# A nanobody against a MoaD/ThiS family protein

The starting design was a nanobody that lay across two helical stretches and a strand of its target, a MoaD/ThiS family protein from Alphaproteobacteria. All structures and binding outcomes described here came from computation, and none was measured.

Target sequence: MKILFFGRLADSLGRELELDVPETGCTVAELRGRLAGAVSSPGVRACIDRVIVADSARVLPHHEVAFVPPLSGG

Starting nanobody sequence: QVQLQESGGGTVQPGGSLKLSCSAAPESGSSIAAMGWFRQAPGQEREFVAGIFWGNGDTYYADSVKGRFTISRDNAMNAVYLQMNSVKAEDTAVYYCAALLRRRSGGTTRVQNYWGQGTQVTVSS

The two are predicted to dock like this:
Amino acid sequence: MKILFFGRLADSLGRELELDVPETGCTVAELRGRLAGAVSSPGVRACIDRVIVADSARVLPHHEVAFVPPLSGG
Amino acid sequence: QVQLQESGGGTVQPGGSLKLSCSAAPESGSSIAAMGWFRQAPGQEREFVAGIFWGNGDTYYADSVKGRFTISRDNAMNAVYLQMNSVKAEDTAVYYCAALLRRRSGGTTRVQNYWGQGTQVTVSS
């Protein structure tokens, strides 16, 4: 699975990483844990194919998932 | 095969302090991208506690622990620490160390997460 990072997440992790996920997929919540908490700070949103999704949403290995930090200064 | 070695768990009184430690032994050709701490109380889902990015050292925390817990690292030892201050009964849990490791594969940077076995923290009240 390709994972994209924006804002300060990209500064820390790079713009793009690849992570192995099961062929049956996982939830966004499970995906955050598979990144060892790197995207688990409050307000970091997940997008699948450019659509904001809830942590209960399911991801598959062919999806492109992006993590977006909260608005700074907010 | 990457192993995370956790230590420092135990019993602490409310308002007290405890320090957890975790060290990683990355395989040749891999590097640490981030490390962090999660916790799980009986009957609860595992929850994020704190993390640190390995490149720049930036830290981040769950709201429930901000101002009370401090994550830090020793870059040379591949170690991460969680200083727990002003502990509450709600902090009682098994604390798990987590690590995100990078490795290069065909011009792509791949990552894999690793978990420790957990260390019990009990806040007696």

Residues are numbered sequentially along each chain, without an antibody numbering scheme. In the nanobody's CDR2 loop, Phe53 and Asn56 met the helix around target Ser12. Framework residues Phe38 and Phe48, together with Tyr60, covered the target loop around Gly37, and Asp63 reached its Pro42. In CDR3, Ala98, Leu100 and Asn113 rested on target Ala36, Leu35 and Arg34, respectively, while residues 108 to 111 ran alongside the strand bearing target Glu18.

Each design was compared with the parent sequence, meaning the best design up to that point.

## The Ser12 helix and the surface around Leu35

The first design changed phenylalanine 53 to tyrosine and glutamine 112 to lysine, and predicted binding was improved. Tyr53 kept the ring's packing against target Ser12, Leu13 and Ala38 and added a hydrogen bond to the Ala38 backbone. Gln112 had only grazed target Leu19, and Lys112 found no lasting partner. Nanobody Tyr60 lost its contact with Ala38. The new hydroxyl was the likelier source of the gain, although it was not tested alone. Both replacements entered the parent sequence.

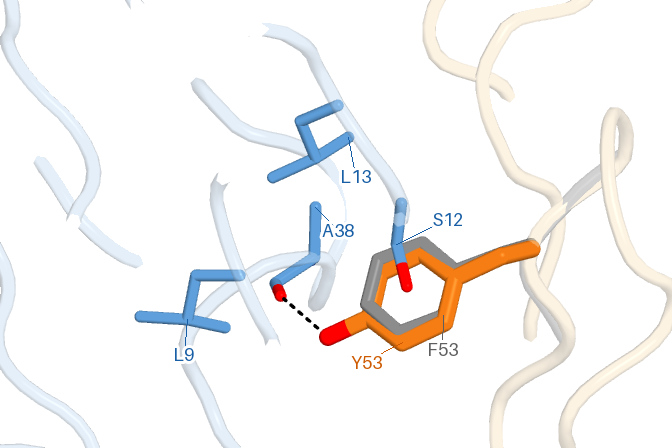
Phenylalanine 53 to tyrosine beside target Ser12, Leu13 and Ala38, with the old side chain in gray, the new one in orange and target residues in blue. In every panel, a dashed line is a polar contact in that particular model; only those that persist from model to model count as bonds in the text.

Replacing valine 111 with glutamate and asparagine 113 with leucine greatly reduced predicted binding. Val111 had packed against target Leu17 and Leu19, and Asn113 against Arg34, but the new complex could not be modelled reliably. A carboxylate among leucines may have been costly, though either replacement could have been responsible.

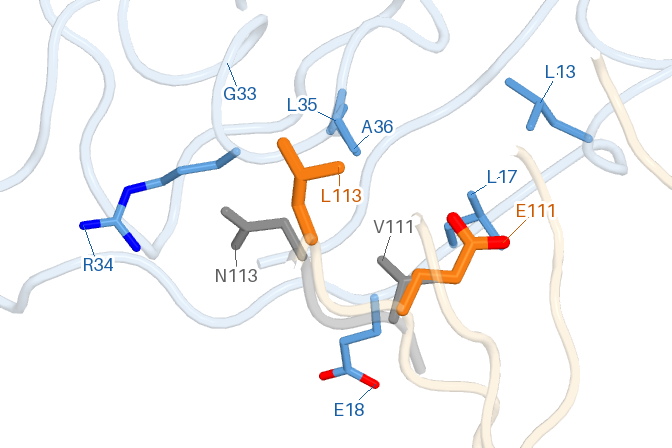
Valine 111 to glutamate and asparagine 113 to leucine, laid onto the parent's pose near target Leu17, Glu18 and Arg34.

With leucine 100 changed to valine, predicted binding was sharply reduced. Leu100 had rested on target Leu35, and this single replacement left no dependable pose. Valine is also hydrophobic, but it is shorter and branches nearer the backbone, so reach and shape probably mattered here.

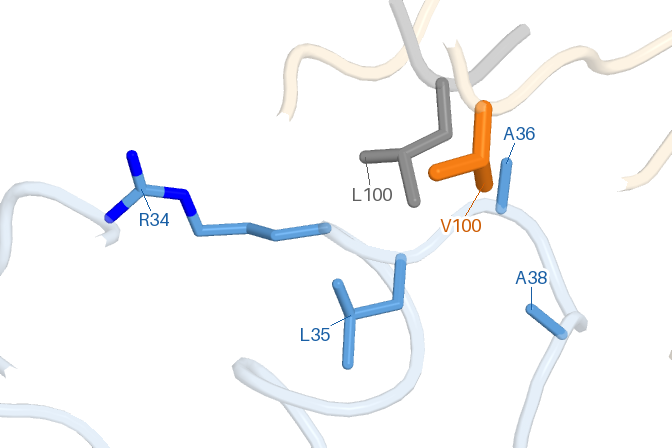
Leucine 100 to valine near target Leu35 and Ala36.

Asparagine 56 to isoleucine, combined with leucine 100 to phenylalanine, reduced predicted binding by a wide margin. No convincing pose emerged. Isoleucine could not reproduce the hydrogen bond from Asn56 to target Ser12, and a rigid ring may have fitted poorly against target Leu35, but the two effects were not separated.

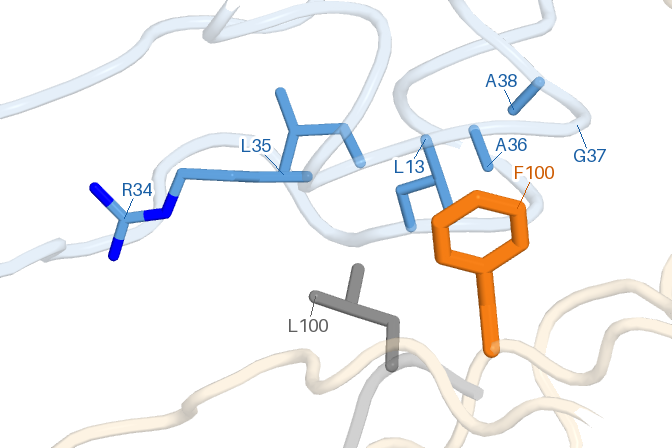
Leucine 100 to phenylalanine near target Leu13, Leu35 and Ala38.

## The Glu18 strand and the Gly37 loop

When threonine 108 and arginine 110 were both changed to serine, predicted binding was reduced. Both original residues had packed on target Glu18, and Arg110 had formed a salt bridge with it. The serines hardly reached that residue. Nanobody Tyr60 regained its contact with target Ala38, which apparently did not make up for the thinner cover over the strand.

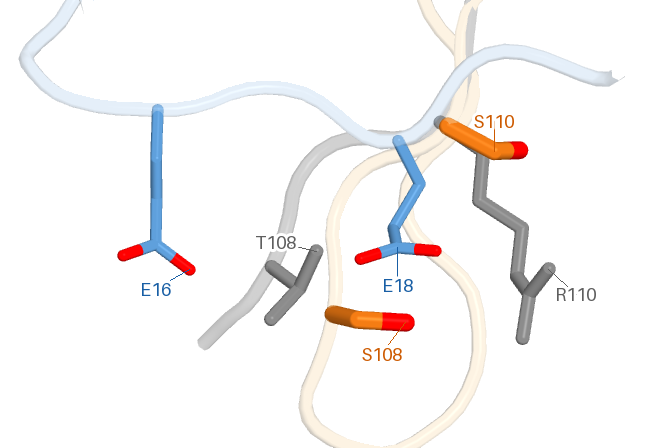
Threonine 108 and arginine 110 to serine, beside target Glu16 and Glu18.

A design with tyrosine 53 to leucine and arginine 110 to leucine showed greatly reduced predicted binding. Its placement on the target was uncertain. It had given up the ring and hydroxyl that engaged target Ser12, Leu13 and Ala38, as well as the charge that paired with Glu18, so the loss could not be assigned to one site.

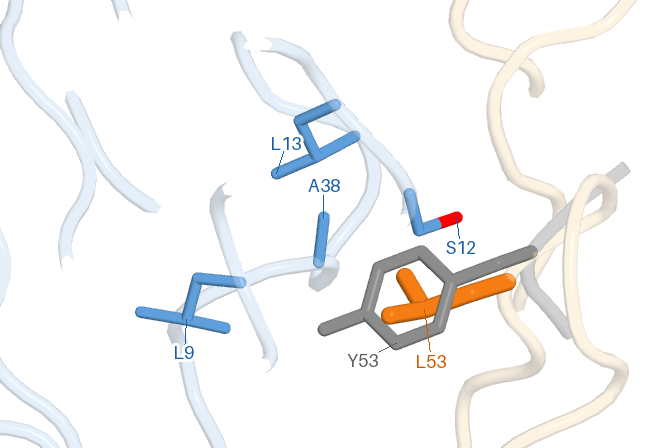
Tyrosine 53 to leucine near target Ser12, Leu13 and Ala38.

Tyrosine 60 to glutamine was enough on its own to reduce predicted binding greatly. Tyr60 had packed on target Gly37 and Ser41 and hydrogen-bonded to the Gly37 backbone. Gln60 held no stable contact, the pose moved, and nanobody Trp115 lost its packing on target Gly33. A flexible, polar side chain seemed to lack the nonpolar surface needed to settle on this loop.

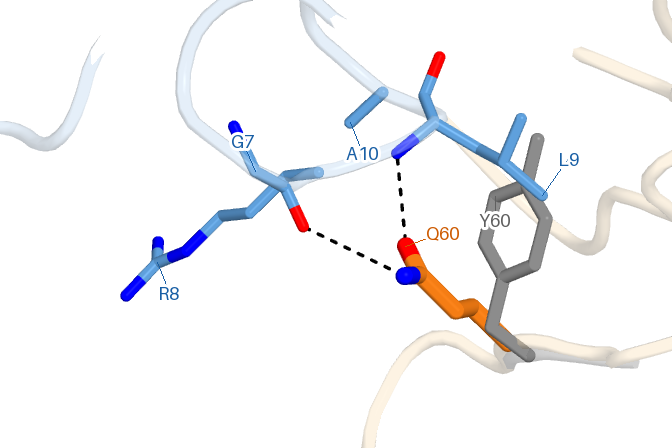
Tyrosine 60 to glutamine, with the old binder laid onto the new pose, near target Gly7, Arg8, Leu9 and Ala10.

The next design paired tyrosine 53 to valine with threonine 108 to tyrosine, and predicted binding was much reduced. No trustworthy pose was found. Valine was probably too short to span target Ser12, Leu13 and Ala38 as the ring had, although the added bulk beside target Glu18 may also have contributed.

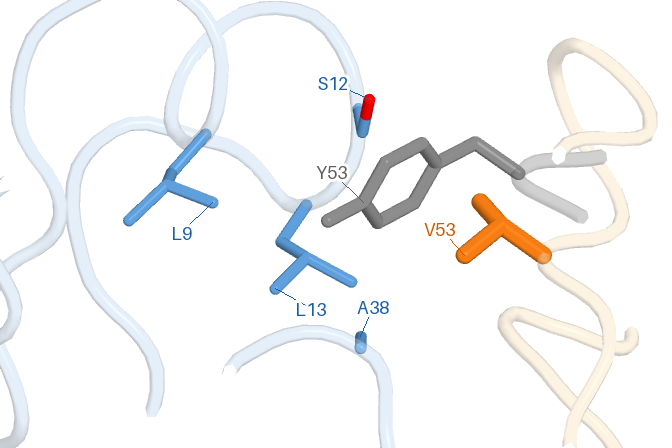
Tyrosine 53 to valine near target Ser12, Leu13 and Ala38.

Changing asparagine 56 to serine and valine 111 to arginine led to a large reduction in predicted binding. Again the complex could not be modelled with confidence. Serine might have fallen short of target Ser12, while arginine brought a long, charged side chain to the nonpolar surface of target Leu17 and Leu19. Glutamate and arginine at position 111 had now both accompanied large losses, which suggested that neither charge suited it.

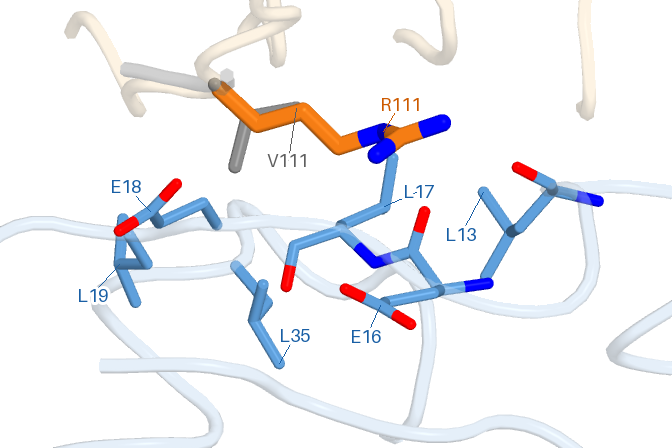
Valine 111 to arginine, laid onto the parent's pose near target Leu17, Glu18 and Leu19.

## CDR2 and CDR3 around Asp11, Leu17 and Arg34

Alanine 98 to serine, together with asparagine 113 to leucine, greatly reduced predicted binding. Ala98 had touched target Ala36 and Asn113 had lain against Arg34, but the variant had no credible pose. A hydroxyl may have been unwelcome at a small nonpolar contact. Leu113 was also suspect, having appeared in an earlier design with a similar loss.

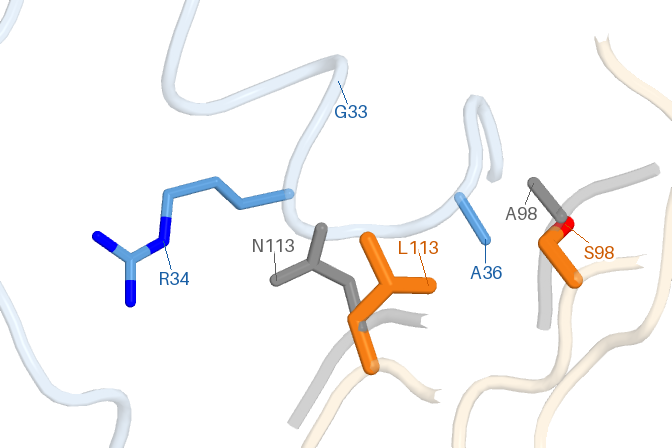
Alanine 98 to serine and asparagine 113 to leucine near target Gly33, Arg34 and Ala36.

With glycine 55 changed to arginine and valine 111 to alanine, predicted binding was improved. Gly55 had made no regular contact, whereas Arg55 packed on target Ser12 and hydrogen-bonded to the backbone of Asp11. Ala111 gave up target Leu19 but kept both the packing on Leu17 and the backbone hydrogen bond with Glu18. Nanobody Arg102 also gained a hydrogen bond to the backbone of target Leu13. The gain plausibly came from a wider hold on the helix, and both replacements were carried into the parent sequence.

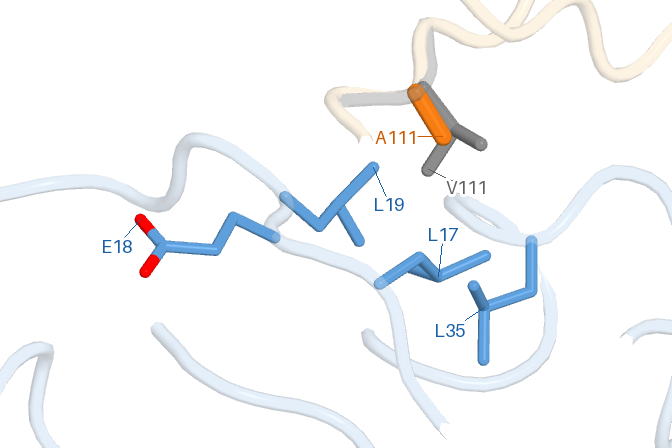
Valine 111 to alanine beside target Leu17, Glu18 and Leu19.

Replacing both tyrosine 60 and asparagine 113 with lysine reduced predicted binding severely. No reliable pose remained. Lys60 removed the ring that had covered target Gly37 and Ser41, and Lys113 put a positive charge near target Arg34. Either could have unsettled the interface.

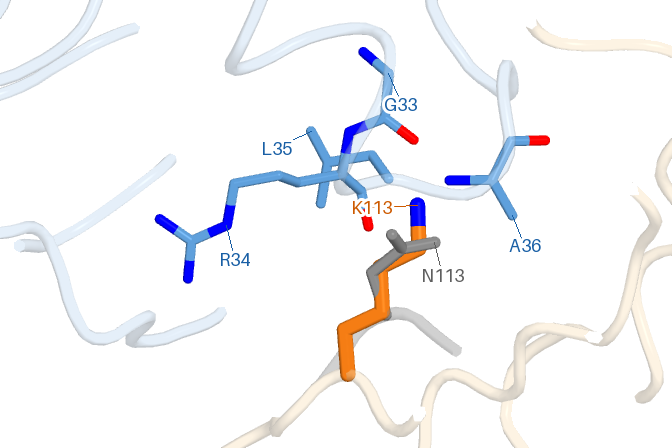
Asparagine 113 to lysine near target Arg34 and Ala36.

Threonine 108 to valine, with alanine 111 back to valine, left predicted binding essentially unchanged. Val108 packed on target Glu18 as threonine had, suggesting that shape counted for more than the hydroxyl. Val111 recovered target Leu19 and nanobody Asp63 touched target Pro42, while Arg102 lost its bond to target Leu13. The result hinted that Arg55 had supplied much of the earlier gain. The parent sequence was retained.

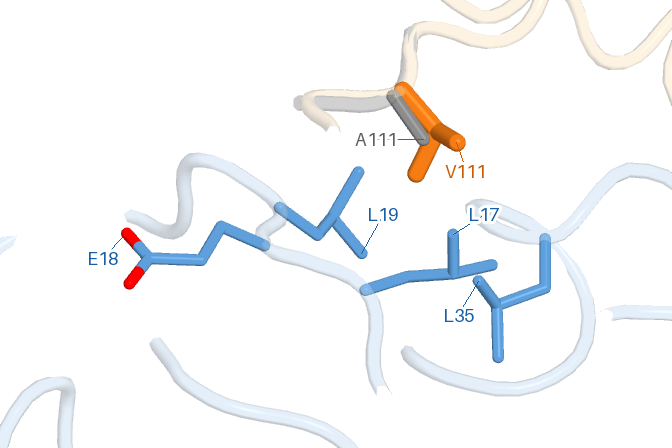
Alanine 111 to valine beside target Leu17, Glu18 and Leu19.

After asparagine 56 was changed to lysine, predicted binding was about the same. The hydrogen bond to target Ser12 disappeared and Lys56 only brushed Asp11. Nanobody Arg110 also lost the salt bridge it had by then formed with target Asp20. Neither interaction appeared essential in this background, but the replacement was not adopted.

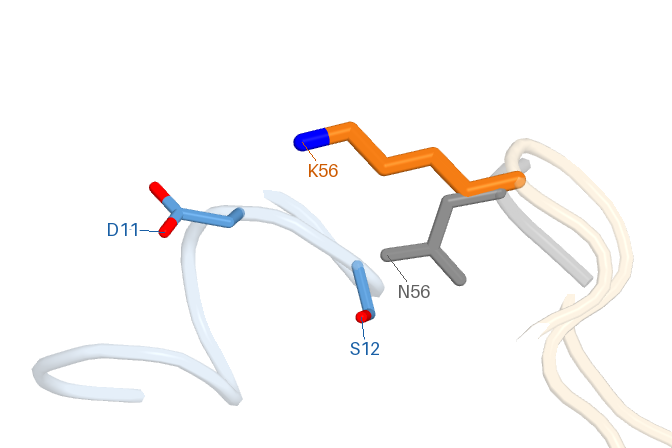
Asparagine 56 to lysine near target Asp11 and Ser12.

## The Arg34 to Ser41 segment and the adjoining strand

A design combining tyrosine 60 to leucine with arginine 110 to tyrosine left predicted binding largely unchanged. Leu60 kept the packing on target Ser41 but lost Gly37, and Tyr110 lay on target Glu18 without the salt bridge to Asp20. New contacts may have compensated: nanobody Phe38 reached target Gly33, Ala111 formed a backbone hydrogen bond with Asp20, and Lys112 packed on that same aspartate. Leucine could thus serve at position 60, at least in this pairing, though the parent sequence stayed as it was.

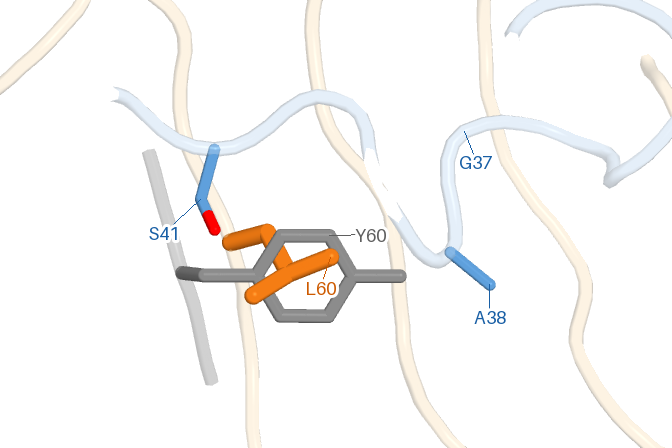
Tyrosine 60 to leucine near target Gly37, Ala38 and Ser41.

The single replacement of asparagine 113 with serine improved predicted binding. Asn113 had only packed on target Arg34. Ser113 kept that contact, added one with Ala36 and hydrogen-bonded to the Arg34 backbone. A small polar side chain probably nestled closer to the main chain, which would also fit the losses in designs carrying leucine or lysine here. Ser113 joined the parent sequence.

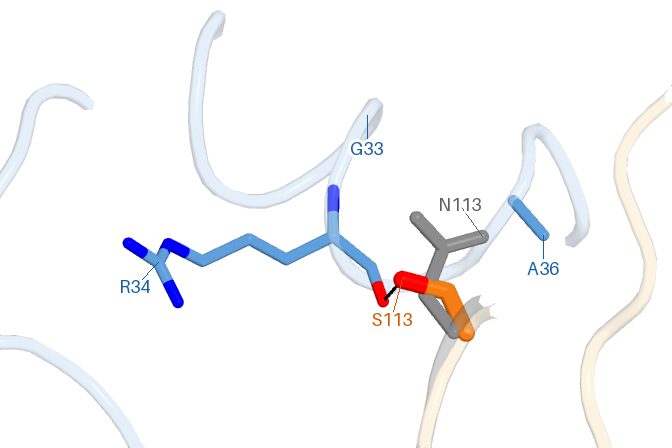
Asparagine 113 to serine beside target Gly33, Arg34 and Ala36.

Threonine 108 to serine and alanine 111 to tyrosine together reduced predicted binding. Tyr111 preserved the packing on target Leu17 and the backbone bond with Glu18, but Ser108 slipped off Glu18, and nanobody Thr109 lost its own backbone bond to that residue. The strand pairing seemed to have loosened, whether from the missing methyl group at 108 or the bulk at 111.

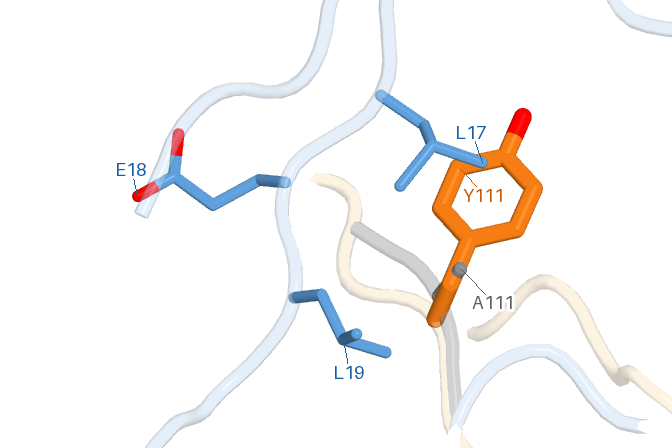
Alanine 111 to tyrosine beside target Leu17, Glu18 and Leu19.

With tyrosine 60 changed to tryptophan, predicted binding was reduced. Trp60 kept the hydrogen bond to target Gly37 and the packing on Gly37 and Ser41, and it also reached Ala38. These local contacts did not explain the loss. Nanobody Trp115 parted from target Gly33, however, so the larger ring may have disturbed the fit elsewhere.

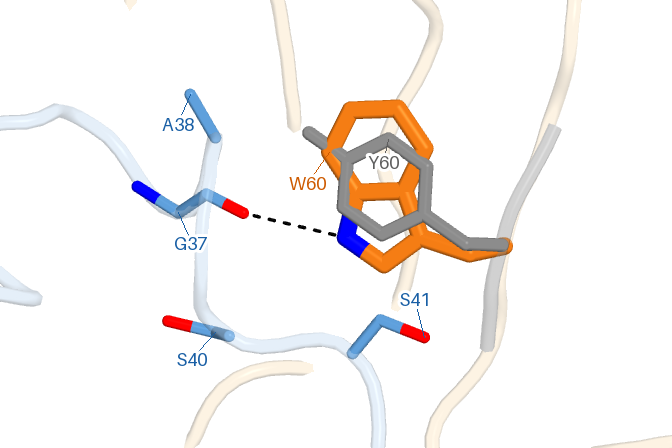
Tyrosine 60 to tryptophan near target Gly37, Ala38, Ser40 and Ser41.

## The interface as a whole

The best design overall carried Tyr53, Arg55, Ala111, Lys112 and Ser113. Its predicted binding was greatly improved over the start, and its interface was modelled with confidence.

Final nanobody sequence: QVQLQESGGGTVQPGGSLKLSCSAAPESGSSIAAMGWFRQAPGQEREFVAGIYWRNGDTYYADSVKGRFTISRDNAMNAVYLQMNSVKAEDTAVYYCAALLRRRSGGTTRAKSYWGQGTQVTVSS

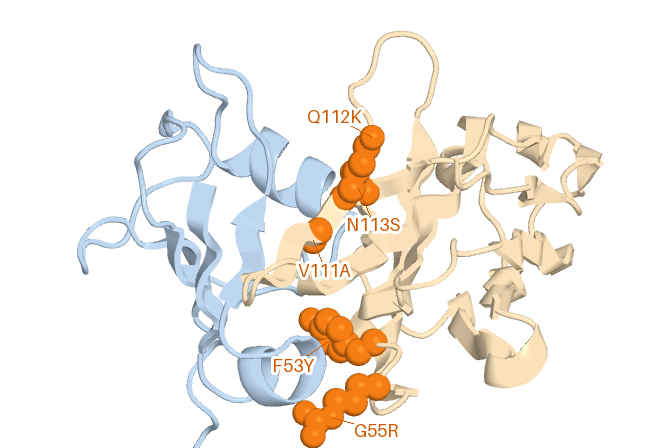
The whole final complex, with the target in pale blue, the nanobody in pale orange and the side chains that differ from the start as orange spheres.

The predictions favored a binder that combined well-fitted packing with hydrogen bonds to the target's backbone. At the helix bearing target Asp11 to Leu13, they favored an aromatic residue at nanobody position 53, preferably tyrosine, with arginine at 55, while position 56 accepted asparagine or lysine. Across target Arg34 to Ser41, they favored leucine at 100, a small polar serine at 113 and tyrosine at 60, with Ala98 and the framework phenylalanines left in place. Along the Glu18 strand, they favored intact backbone pairing, threonine or valine at 108, a large side chain such as arginine or tyrosine at 110, and alanine or valine at 111.

The clearest replacements to avoid were valine at 100 and glutamine or tryptophan at 60, each of which reduced predicted binding alone. Paired replacements also argued, less directly, against aliphatic residues at 53, serine at 108, charged or bulky residues at 111, and leucine or lysine at 113.